Student: How does a small protein grip a surface where arginines and lysines surround exposed hydrophobic side chains? That is the problem posed by this site on the ribonuclease P protein component from Tsukamurella.

The target is: MLPARYRMSSSRDFATAIKGGRRVGRRSIVVHVMNPAQPAMAFETASPATASERVPGLVVSGNRSMPVVPAPRVGLIVSKAVGNAVARHAVARRLRAAAATLVDELDDGALVVIRALRTATDESSDELAAQLRSGLIKLGAL

The starting 64-residue minibinder is: PRRYFFRVRRPGAAAAPPDDANDAGYDLFVSESNASYDEMRRRLRRRYGALSVEMMEADGWGLD

In silico complex, binder last:
């Protein structure tokens, strides 16, 4: 099971990974990775988030001085060559399970897109995880 | 809007289509549109040429 915070929901993020990222093929998947951009902001914080407690007409956000690096995001593309909707759903579930074994090893801000191919229906969740790990290592994301 | 994945053959790439695992000679795209699949396919084929565009499956999160 892949927690929702790791799910890629933005078409911009999909485009970034598939157009701007690096890719590698394995037996039953193609793995796309876009490495995170380093924040340009310094890590110094001029004012921690206590400013909201003093409000002489000042409105402040408690997090405006910290760079925000989101969790890694994982997206799926399941080819129609995989089969009917039931078969594609089953492959997607196995890919989410495979990704769930690896997301804690990814850098914050990483964008990963996994494209399932025709032969993915022949793969267990463990076999997909091995292919995903191998692809991520090749691309430098692990 | 629906999310559409497609690939477009680069000028000068081989005429024979590659297999699914090999995107050599293609640029990859994702686009959002309220258009139906058939309308989106027609638009893309008109824009890029019918022999150059191949539609791909939508995101697995919303397969159904």
């Amino acid at each position: 099971m892949l927690p929702a915070r790791y799910r890629m929901s933005s078409s911009r993020d999909f485009a970034t990974a598939i157009k701007g990222g690096r890719r590698v093929g394995r037996r039953s998947i193609v793995v796309h990775v876009m490495n995170p951009a380093q924040p340009a902001m310094a890590f110094e914080t001029a004012s921690p988030a206590t400013a909201s407690e003093r409000v002489p007409g000042l409105v402040v956000s408690g997090n405006r001085s910290m760079p925000v690096v989101p969790a890694p995001r994982v997206g799926l593309i399941v080819s129609k060559a995989v089969g009917n909707a039931v078969a594609r759903h089953a492959v997607a579930r196995r890919l989410r399970a495979a990704a769930a074994t690896l997301v804690d090893e990814l850098d914050d801000g990483a964008l990963v897109v996994i494209r399932a191919l025709r032969t993915a229906t022949d793969e267990s969740s463990d076999e997909l995880a091995a292919q995903l790990r191998s692809g991520l290592i090749k691309l430098g994301a692990l | 809007p629906r999310r559409y994945f497609f690939r477009v053959r680069r000028p000068g790439a081989a005429a024979a289509p590659p297999d699914d695992a090999n995107d050599a000679g293609y640029d990859l795209f994702v686009s959002e549109s309220n258009a139906s699949y058939d309308e989106m396919r027609r638009r893309l084929r008109r824009r890029y040429g019918a022999l150059s565009v191949e539609m791909m499956e939508a995101d697995g999160w919303g397969l159904d």

Tutor: All structures and binding effects here are computed, not measured. Each trial mutates the best binder so far, the template, and the contacts named are with target residues.

Student: Valine 30 to phenylalanine, glutamate 57 to proline, glycine 60 to phenylalanine and glycine 62 to aspartate come together. Val30 touches target Phe14 and Ala15; Glu57 lies against Val78 through Lys80 and salt-bridges Arg88; neither glycine has steady contacts. What happens to affinity?

Tutor: Predicted affinity rises greatly, making this the template. The pose shifts: Phe30 adds target Ser11 and Ile18, Pro57 makes a backbone hydrogen bond with Lys80, Phe60 meets Ile77, and Asp62 touches Ser9. Extra hydrophobic burial may help, but no mutation earns individual credit.

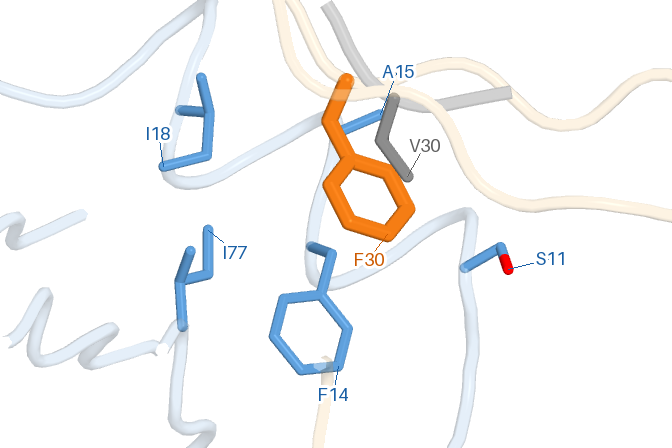
Valine 30 to phenylalanine near target Phe14 and Ile18, with the old side chain gray, the new orange and target residues blue. Here and below, any dashes link polar atoms that lie close in one sampled model; the discussion ignores those that don't recur across predictions.

Student: Would alanine 21 to aspartate with aspartate 59 to tyrosine raise or lower binding? Ala21 grazes the target around Gly25 and Leu117; Asp59 pairs backbones with Val78 and salt-bridges Arg88.

Tutor: Lower it sharply, by prediction. Tyr59 keeps the backbone bond and touches Lys80 and Arg88, but loses the salt bridge, a plausible cost. Asp21, only skimming Leu117, may contribute.

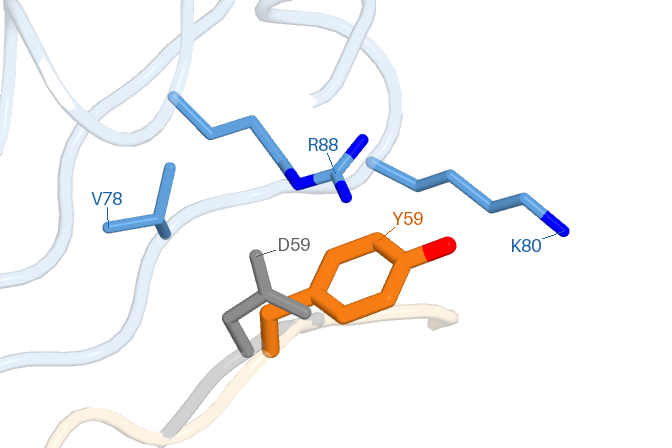
Aspartate 59 to tyrosine, with target Val78, Lys80 and Arg88.

Student: Take phenylalanine 5 to tyrosine, tyrosine 26 to tryptophan, leucine 28 to phenylalanine and alanine 58 to glutamate. Phe5 contacts target Ile18, Ile77 and Arg115; Tyr26 and Leu28 meet Arg23; Ala58 grazes Ile77 through Lys80. Up, down or flat?

Tutor: Far down, as modelled, with no reliable pose. The larger side chains may crowd the interface.

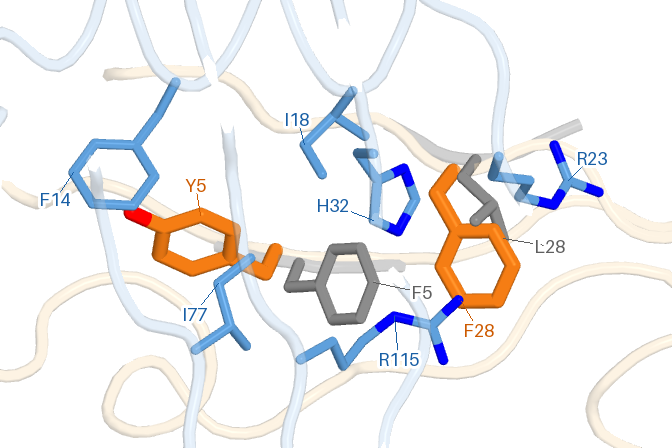
Leucine 28 to phenylalanine and phenylalanine 5 to tyrosine, overlaid on the template's pose near target Ile18, Arg23 and Ile77.

Student: Phe29 rests against target Lys19. What does phenylalanine 29 to tyrosine do?

Tutor: Nothing meaningful to predicted affinity, so the template stays. Tyr29 still meets Lys19, its hydroxyl apparently adding little.

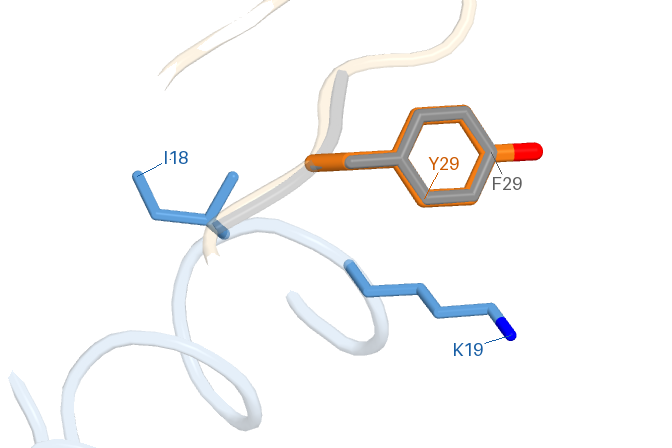
Phenylalanine 29 to tyrosine, with target Ile18 and Lys19.

Student: Would phenylalanine 30 to alanine with tryptophan 61 to tyrosine help or hurt? Phe30 covers target Ser11, Phe14, Ala15 and Ile18; Trp61 pairs backbones with Leu76 and touches His89, Ala92 and Arg96.

Tutor: Help, the prediction says, and both carry forward. Ala30 retains Phe14 and Ile18, Tyr61 trades Arg96 for Val78, and binder Phe60 gains target Phe14. Smaller side chains may seat better, though their effects are inseparable here.

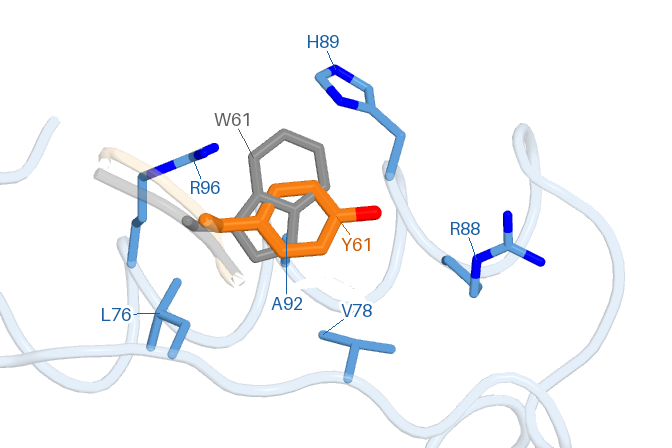
Tryptophan 61 to tyrosine, with target Leu76, Val78, His89 and Arg96.

Student: Ala30 touches target Phe14 and Ile18. Up, down or flat for alanine 30 to glycine?

Tutor: Predicted binding goes far down, without a dependable pose. Glycine removes the contacting methyl group and probably loosens the strand.

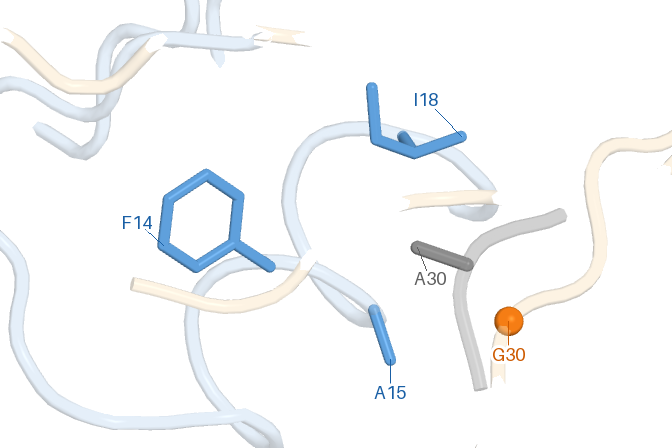
Alanine 30 to glycine, overlaid on the template's pose near target Phe14 and Ile18.

Student: Asp20 only brushes target Leu117. What does aspartate 20 to phenylalanine do?

Tutor: It greatly lowers computed affinity and leaves the pose uncertain. So slight a contact does not explain that.

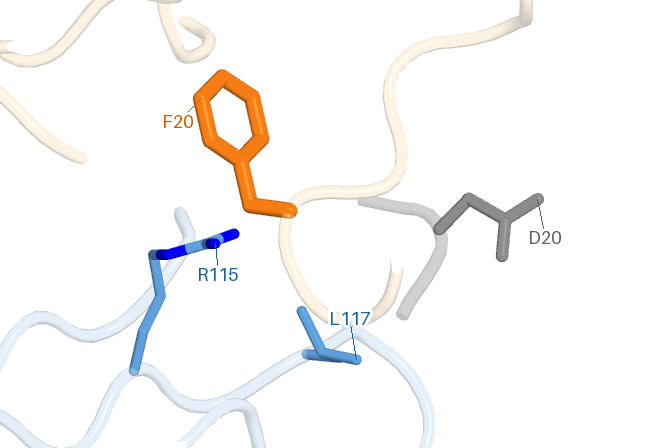
Aspartate 20 to phenylalanine, overlaid on the template's pose near target Arg115 and Leu117.

Student: Arg3 hydrogen-bonds to target Ser11. Should arginine 3 to tryptophan raise or lower binding?

Tutor: A steep fall is expected. Trp3 finds no steady contact; perhaps its bulky ring cannot fit there.

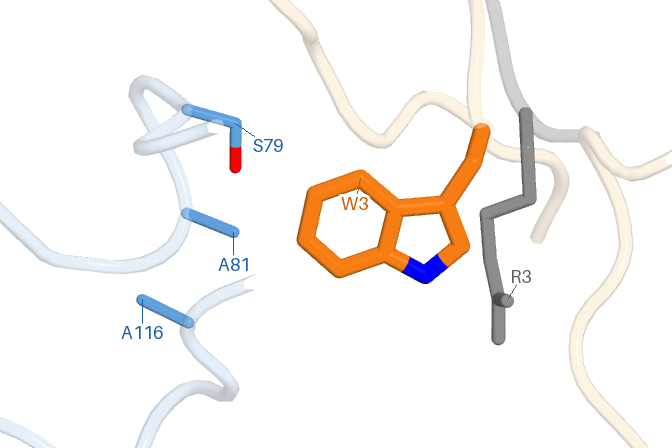
Arginine 3 to tryptophan, with the template laid onto the variant's pose and target Ser79, Ala81 and Ala116 drawn.

Student: Consider phenylalanine 5 to tyrosine, tyrosine 26 to tryptophan, serine 31 to isoleucine and asparagine 34 to proline. Phe5 touches target Ile18, Ile77 and Arg115, Tyr26 bonds to Arg23, and the others lack steady contacts. Up, down or flat?

Tutor: Far down in the prediction, with no trustworthy pose. Tyr5 and Trp26 recur from an earlier loss, making them suspects, though neither is isolated.

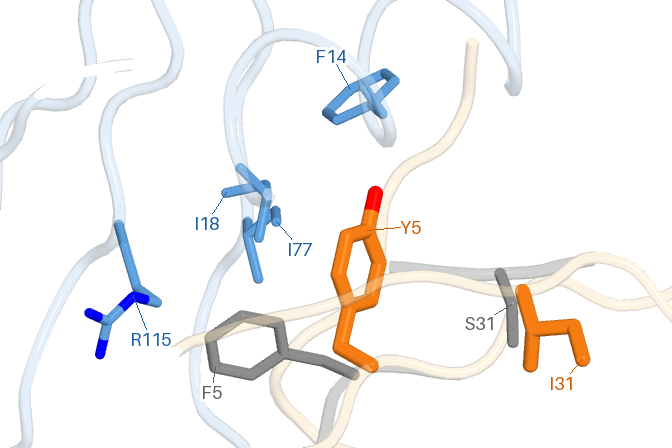
Phenylalanine 5 to tyrosine and serine 31 to isoleucine, overlaid on the template's pose near target Phe14, Ile18 and Ile77.

Student: Glu32 touches target Ser11, and Asp62 meets Arg7. What do glutamate 32 to glutamine and aspartate 62 to valine do?

Tutor: They lower modelled affinity severely, leaving the placement unresolved. Removing two negative charges may weaken attraction to this basic surface.

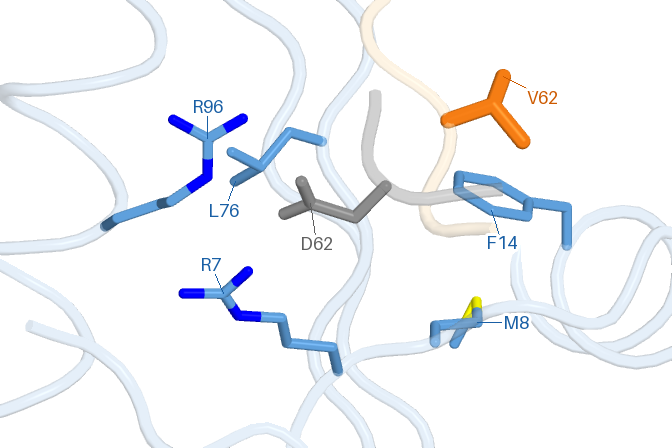
Aspartate 62 to valine, overlaid on the template's pose near target Arg7 and Arg96.

Student: Would aspartate 19 to leucine, alanine 21 to histidine, alanine 24 to glycine and leucine 28 to isoleucine raise or lower binding? Asp19 hydrogen-bonds to target Ser79, Ala21 touches Gly25, and Leu28 meets Arg23, which Ala24 grazes.

Tutor: Lower it greatly, as computed, and no clear pose emerges. Losing the Ser79 bond or reshaping the binder's loop could be responsible.

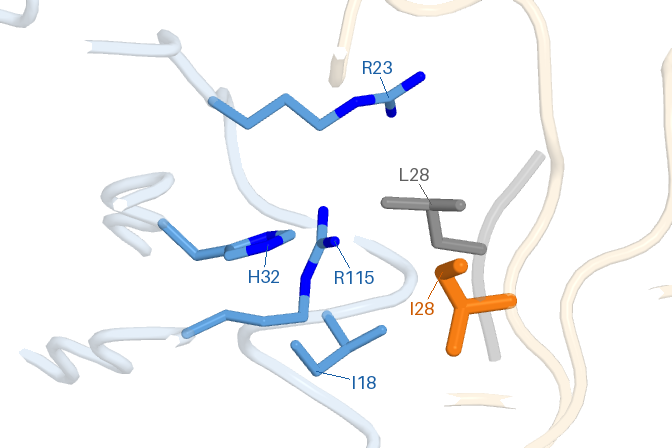
Leucine 28 to isoleucine, overlaid on the template's pose near target Ile18 and Arg23.

Student: Phe29 touches target Lys19; Pro57 bonds to Lys80's backbone. Up, down or flat for phenylalanine 29 to tyrosine with proline 57 to valine?

Tutor: Far down, by prediction, with the pose in doubt. Tyr29 is neutral on an earlier template, so losing proline's rigidity is the likelier cause.

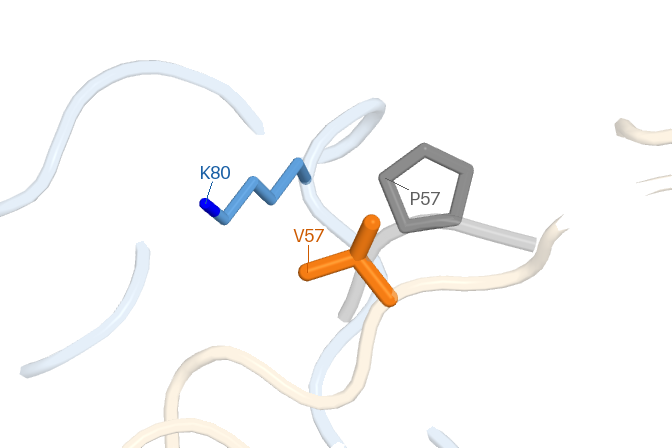
Proline 57 to valine, overlaid on the template's pose near target Lys80.

Student: Arg3 still hydrogen-bonds to target Ser11. What does arginine 3 to leucine do?

Tutor: It raises predicted affinity and joins the template. Leu3 nestles against Ser11 and Phe14, while binder Asp64 gains a backbone bond with target Ser9. Leucine probably suits the aromatic neighbour, and shedding positive charge may help.

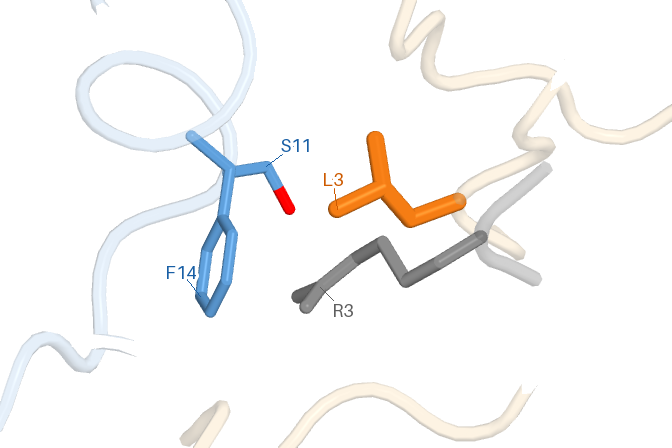
Arginine 3 to leucine, with target Ser11 and Phe14.

Student: Would phenylalanine 29 to isoleucine, replacing the ring against target Lys19, raise or lower binding?

Tutor: Neither, in the prediction, so the template stands. Ile29 merely brushes Ile18, suggesting the Lys19 contact is dispensable.

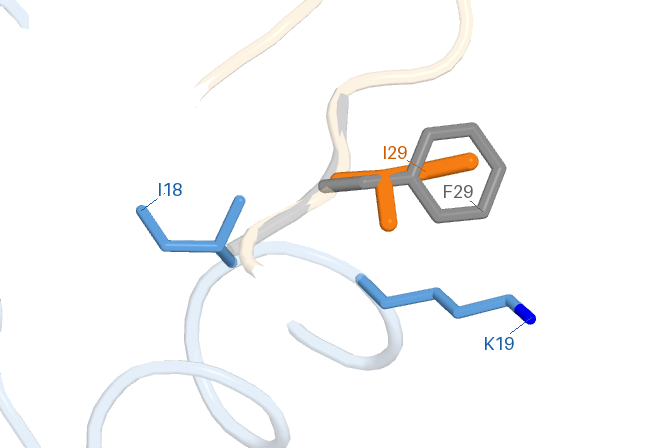
Phenylalanine 29 to isoleucine, with target Ile18 and Lys19.

Student: Take phenylalanine 5 to glutamine, leucine 28 to glutamine, glutamate 32 to aspartate and aspartate 64 to tyrosine. Phe5 contacts target Ile18, Ile77 and Arg115, Leu28 meets Arg23, Glu32 grazes Ser11, and Asp64 bonds to Ser9. Up, down or flat?

Tutor: Computed binding goes far down, with no settled pose. Polar glutamines may be poor substitutes for hydrophobic packing, though any of the four could matter.

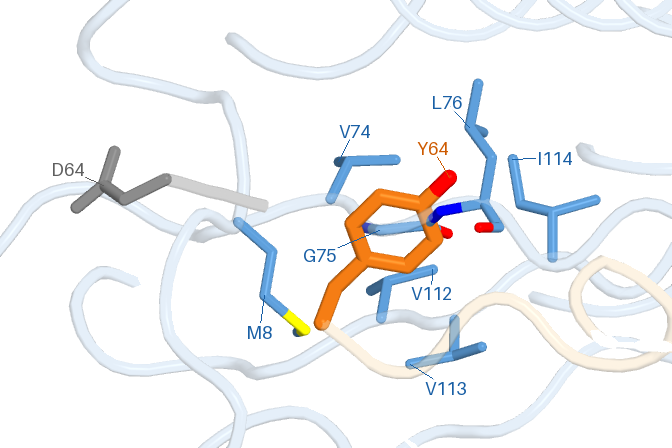
Aspartate 64 to tyrosine, overlaid on the template's pose near target Met8 and Leu76.

Student: What do tyrosine 26 to phenylalanine, phenylalanine 29 to leucine, alanine 58 to glutamate and tyrosine 61 to leucine do? Tyr26 bonds to target Arg23, Phe29 touches Lys19, Ala58 skims Ile77 through Lys80, and Tyr61 hydrogen-bonds to Leu76 and His89.

Tutor: They cut predicted affinity heavily, and the pose is unreliable. Leu61 cannot make the side-chain bond to His89, and Glu58 recurs from another loss; either might contribute.

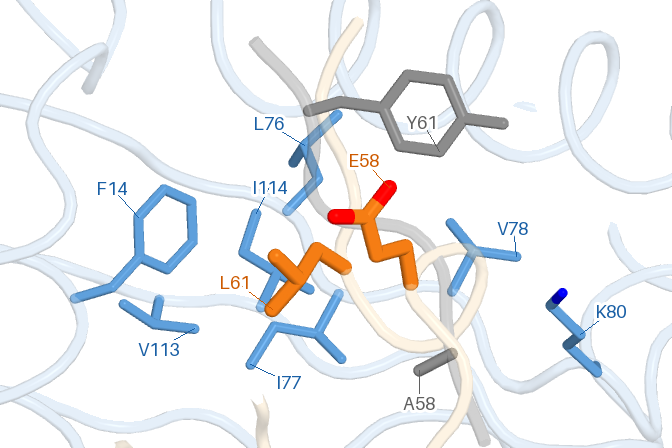
Tyrosine 61 to leucine and alanine 58 to glutamate, overlaid on the template's pose near target Leu76, Val78 and Lys80.

Student: Asp23 salt-bridges target Arg23 and Arg115. Would aspartate 23 to lysine strengthen or weaken binding?

Tutor: Weaken it greatly, as modelled. Lys23 has no steady contact, and binder Asp19 and Ala21 lose target Ser79 and Gly25. Charge repulsion probably displaces the loop.

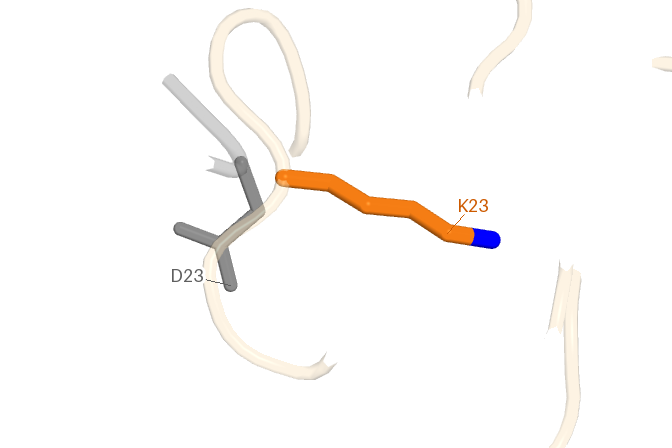
Aspartate 23 to lysine, with the template laid onto the variant's pose.

Student: Asp64 pairs backbones with target Ser9. Up, down or flat for aspartate 64 to proline?

Tutor: Flat, by prediction, so Asp64 stays. Pro64 only grazes Ser9, but binder Leu63 gains target Ser9 and Ser10, perhaps compensating.

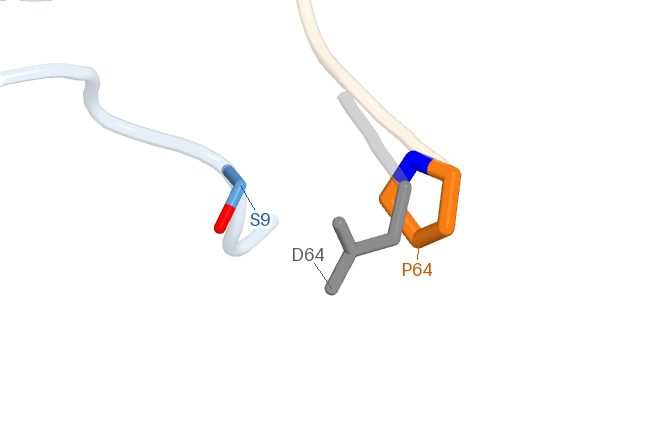
Aspartate 64 to proline, with target Ser9.

Student: Phe60 lies against target Phe14 and Ile77. What does phenylalanine 60 to glutamate do?

Tutor: It lowers expected affinity drastically, leaving no credible pose. Putting a charge on that hydrophobic patch is probably costly.

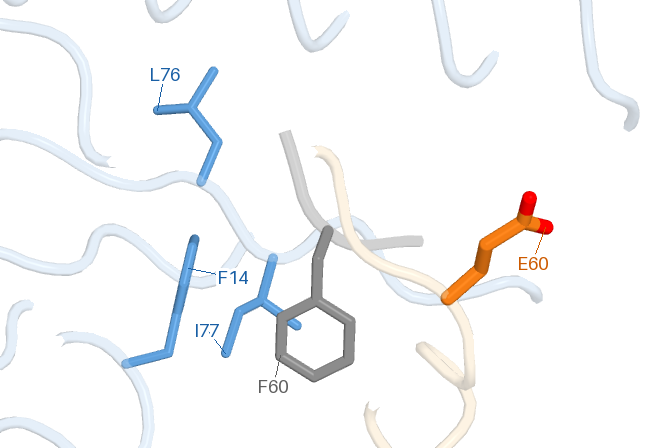
Phenylalanine 60 to glutamate, overlaid on the template's pose near target Phe14 and Ile77.

Student: Which design is best overall?

Tutor: The one carrying Leu3, Ala30, Pro57, Phe60, Tyr61 and Asp62, predicted to bind far better than the start through a confidently modelled interface: PRLYFFRVRRPGAAAAPPDDANDAGYDLFASESNASYDEMRRRLRRRYGALSVEMMPADFYDLD

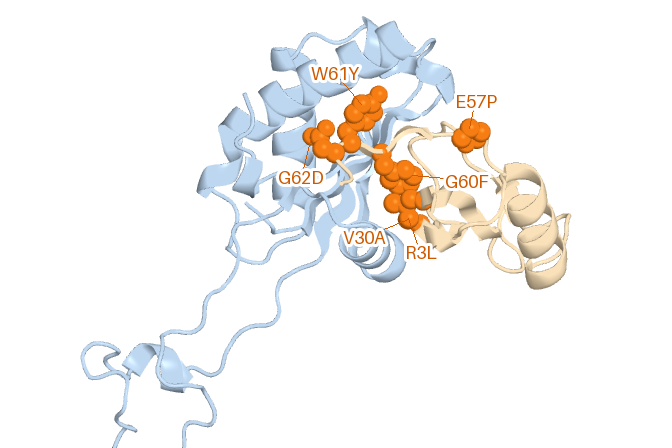
The final complex, with the target pale blue, the binder pale orange and side chains differing from the start as orange spheres.

Student: What does this target want from a binder?

Tutor: The predictions favor a binder strand whose positions 59 and 61 pair backbones with target Val78 and Leu76, probably helped by Pro57 beside target Lys80 and Tyr61 against target His89. They favor hydrophobic cover for target Phe14, Ile18 and Ile77, supplied by binder Leu3, Phe5, Ala30 and Phe60. Around that patch they favor acids facing arginines: most clearly binder Asp23 against Arg23 and Arg115, and probably Asp59 against Arg88 and Asp62 against Arg7 and Arg96.

Binder positions 29 and 64 tolerate some change. The predictions disfavor lysine at 23, glutamate at 60, glycine at 30, tryptophan at 3 and phenylalanine at 20.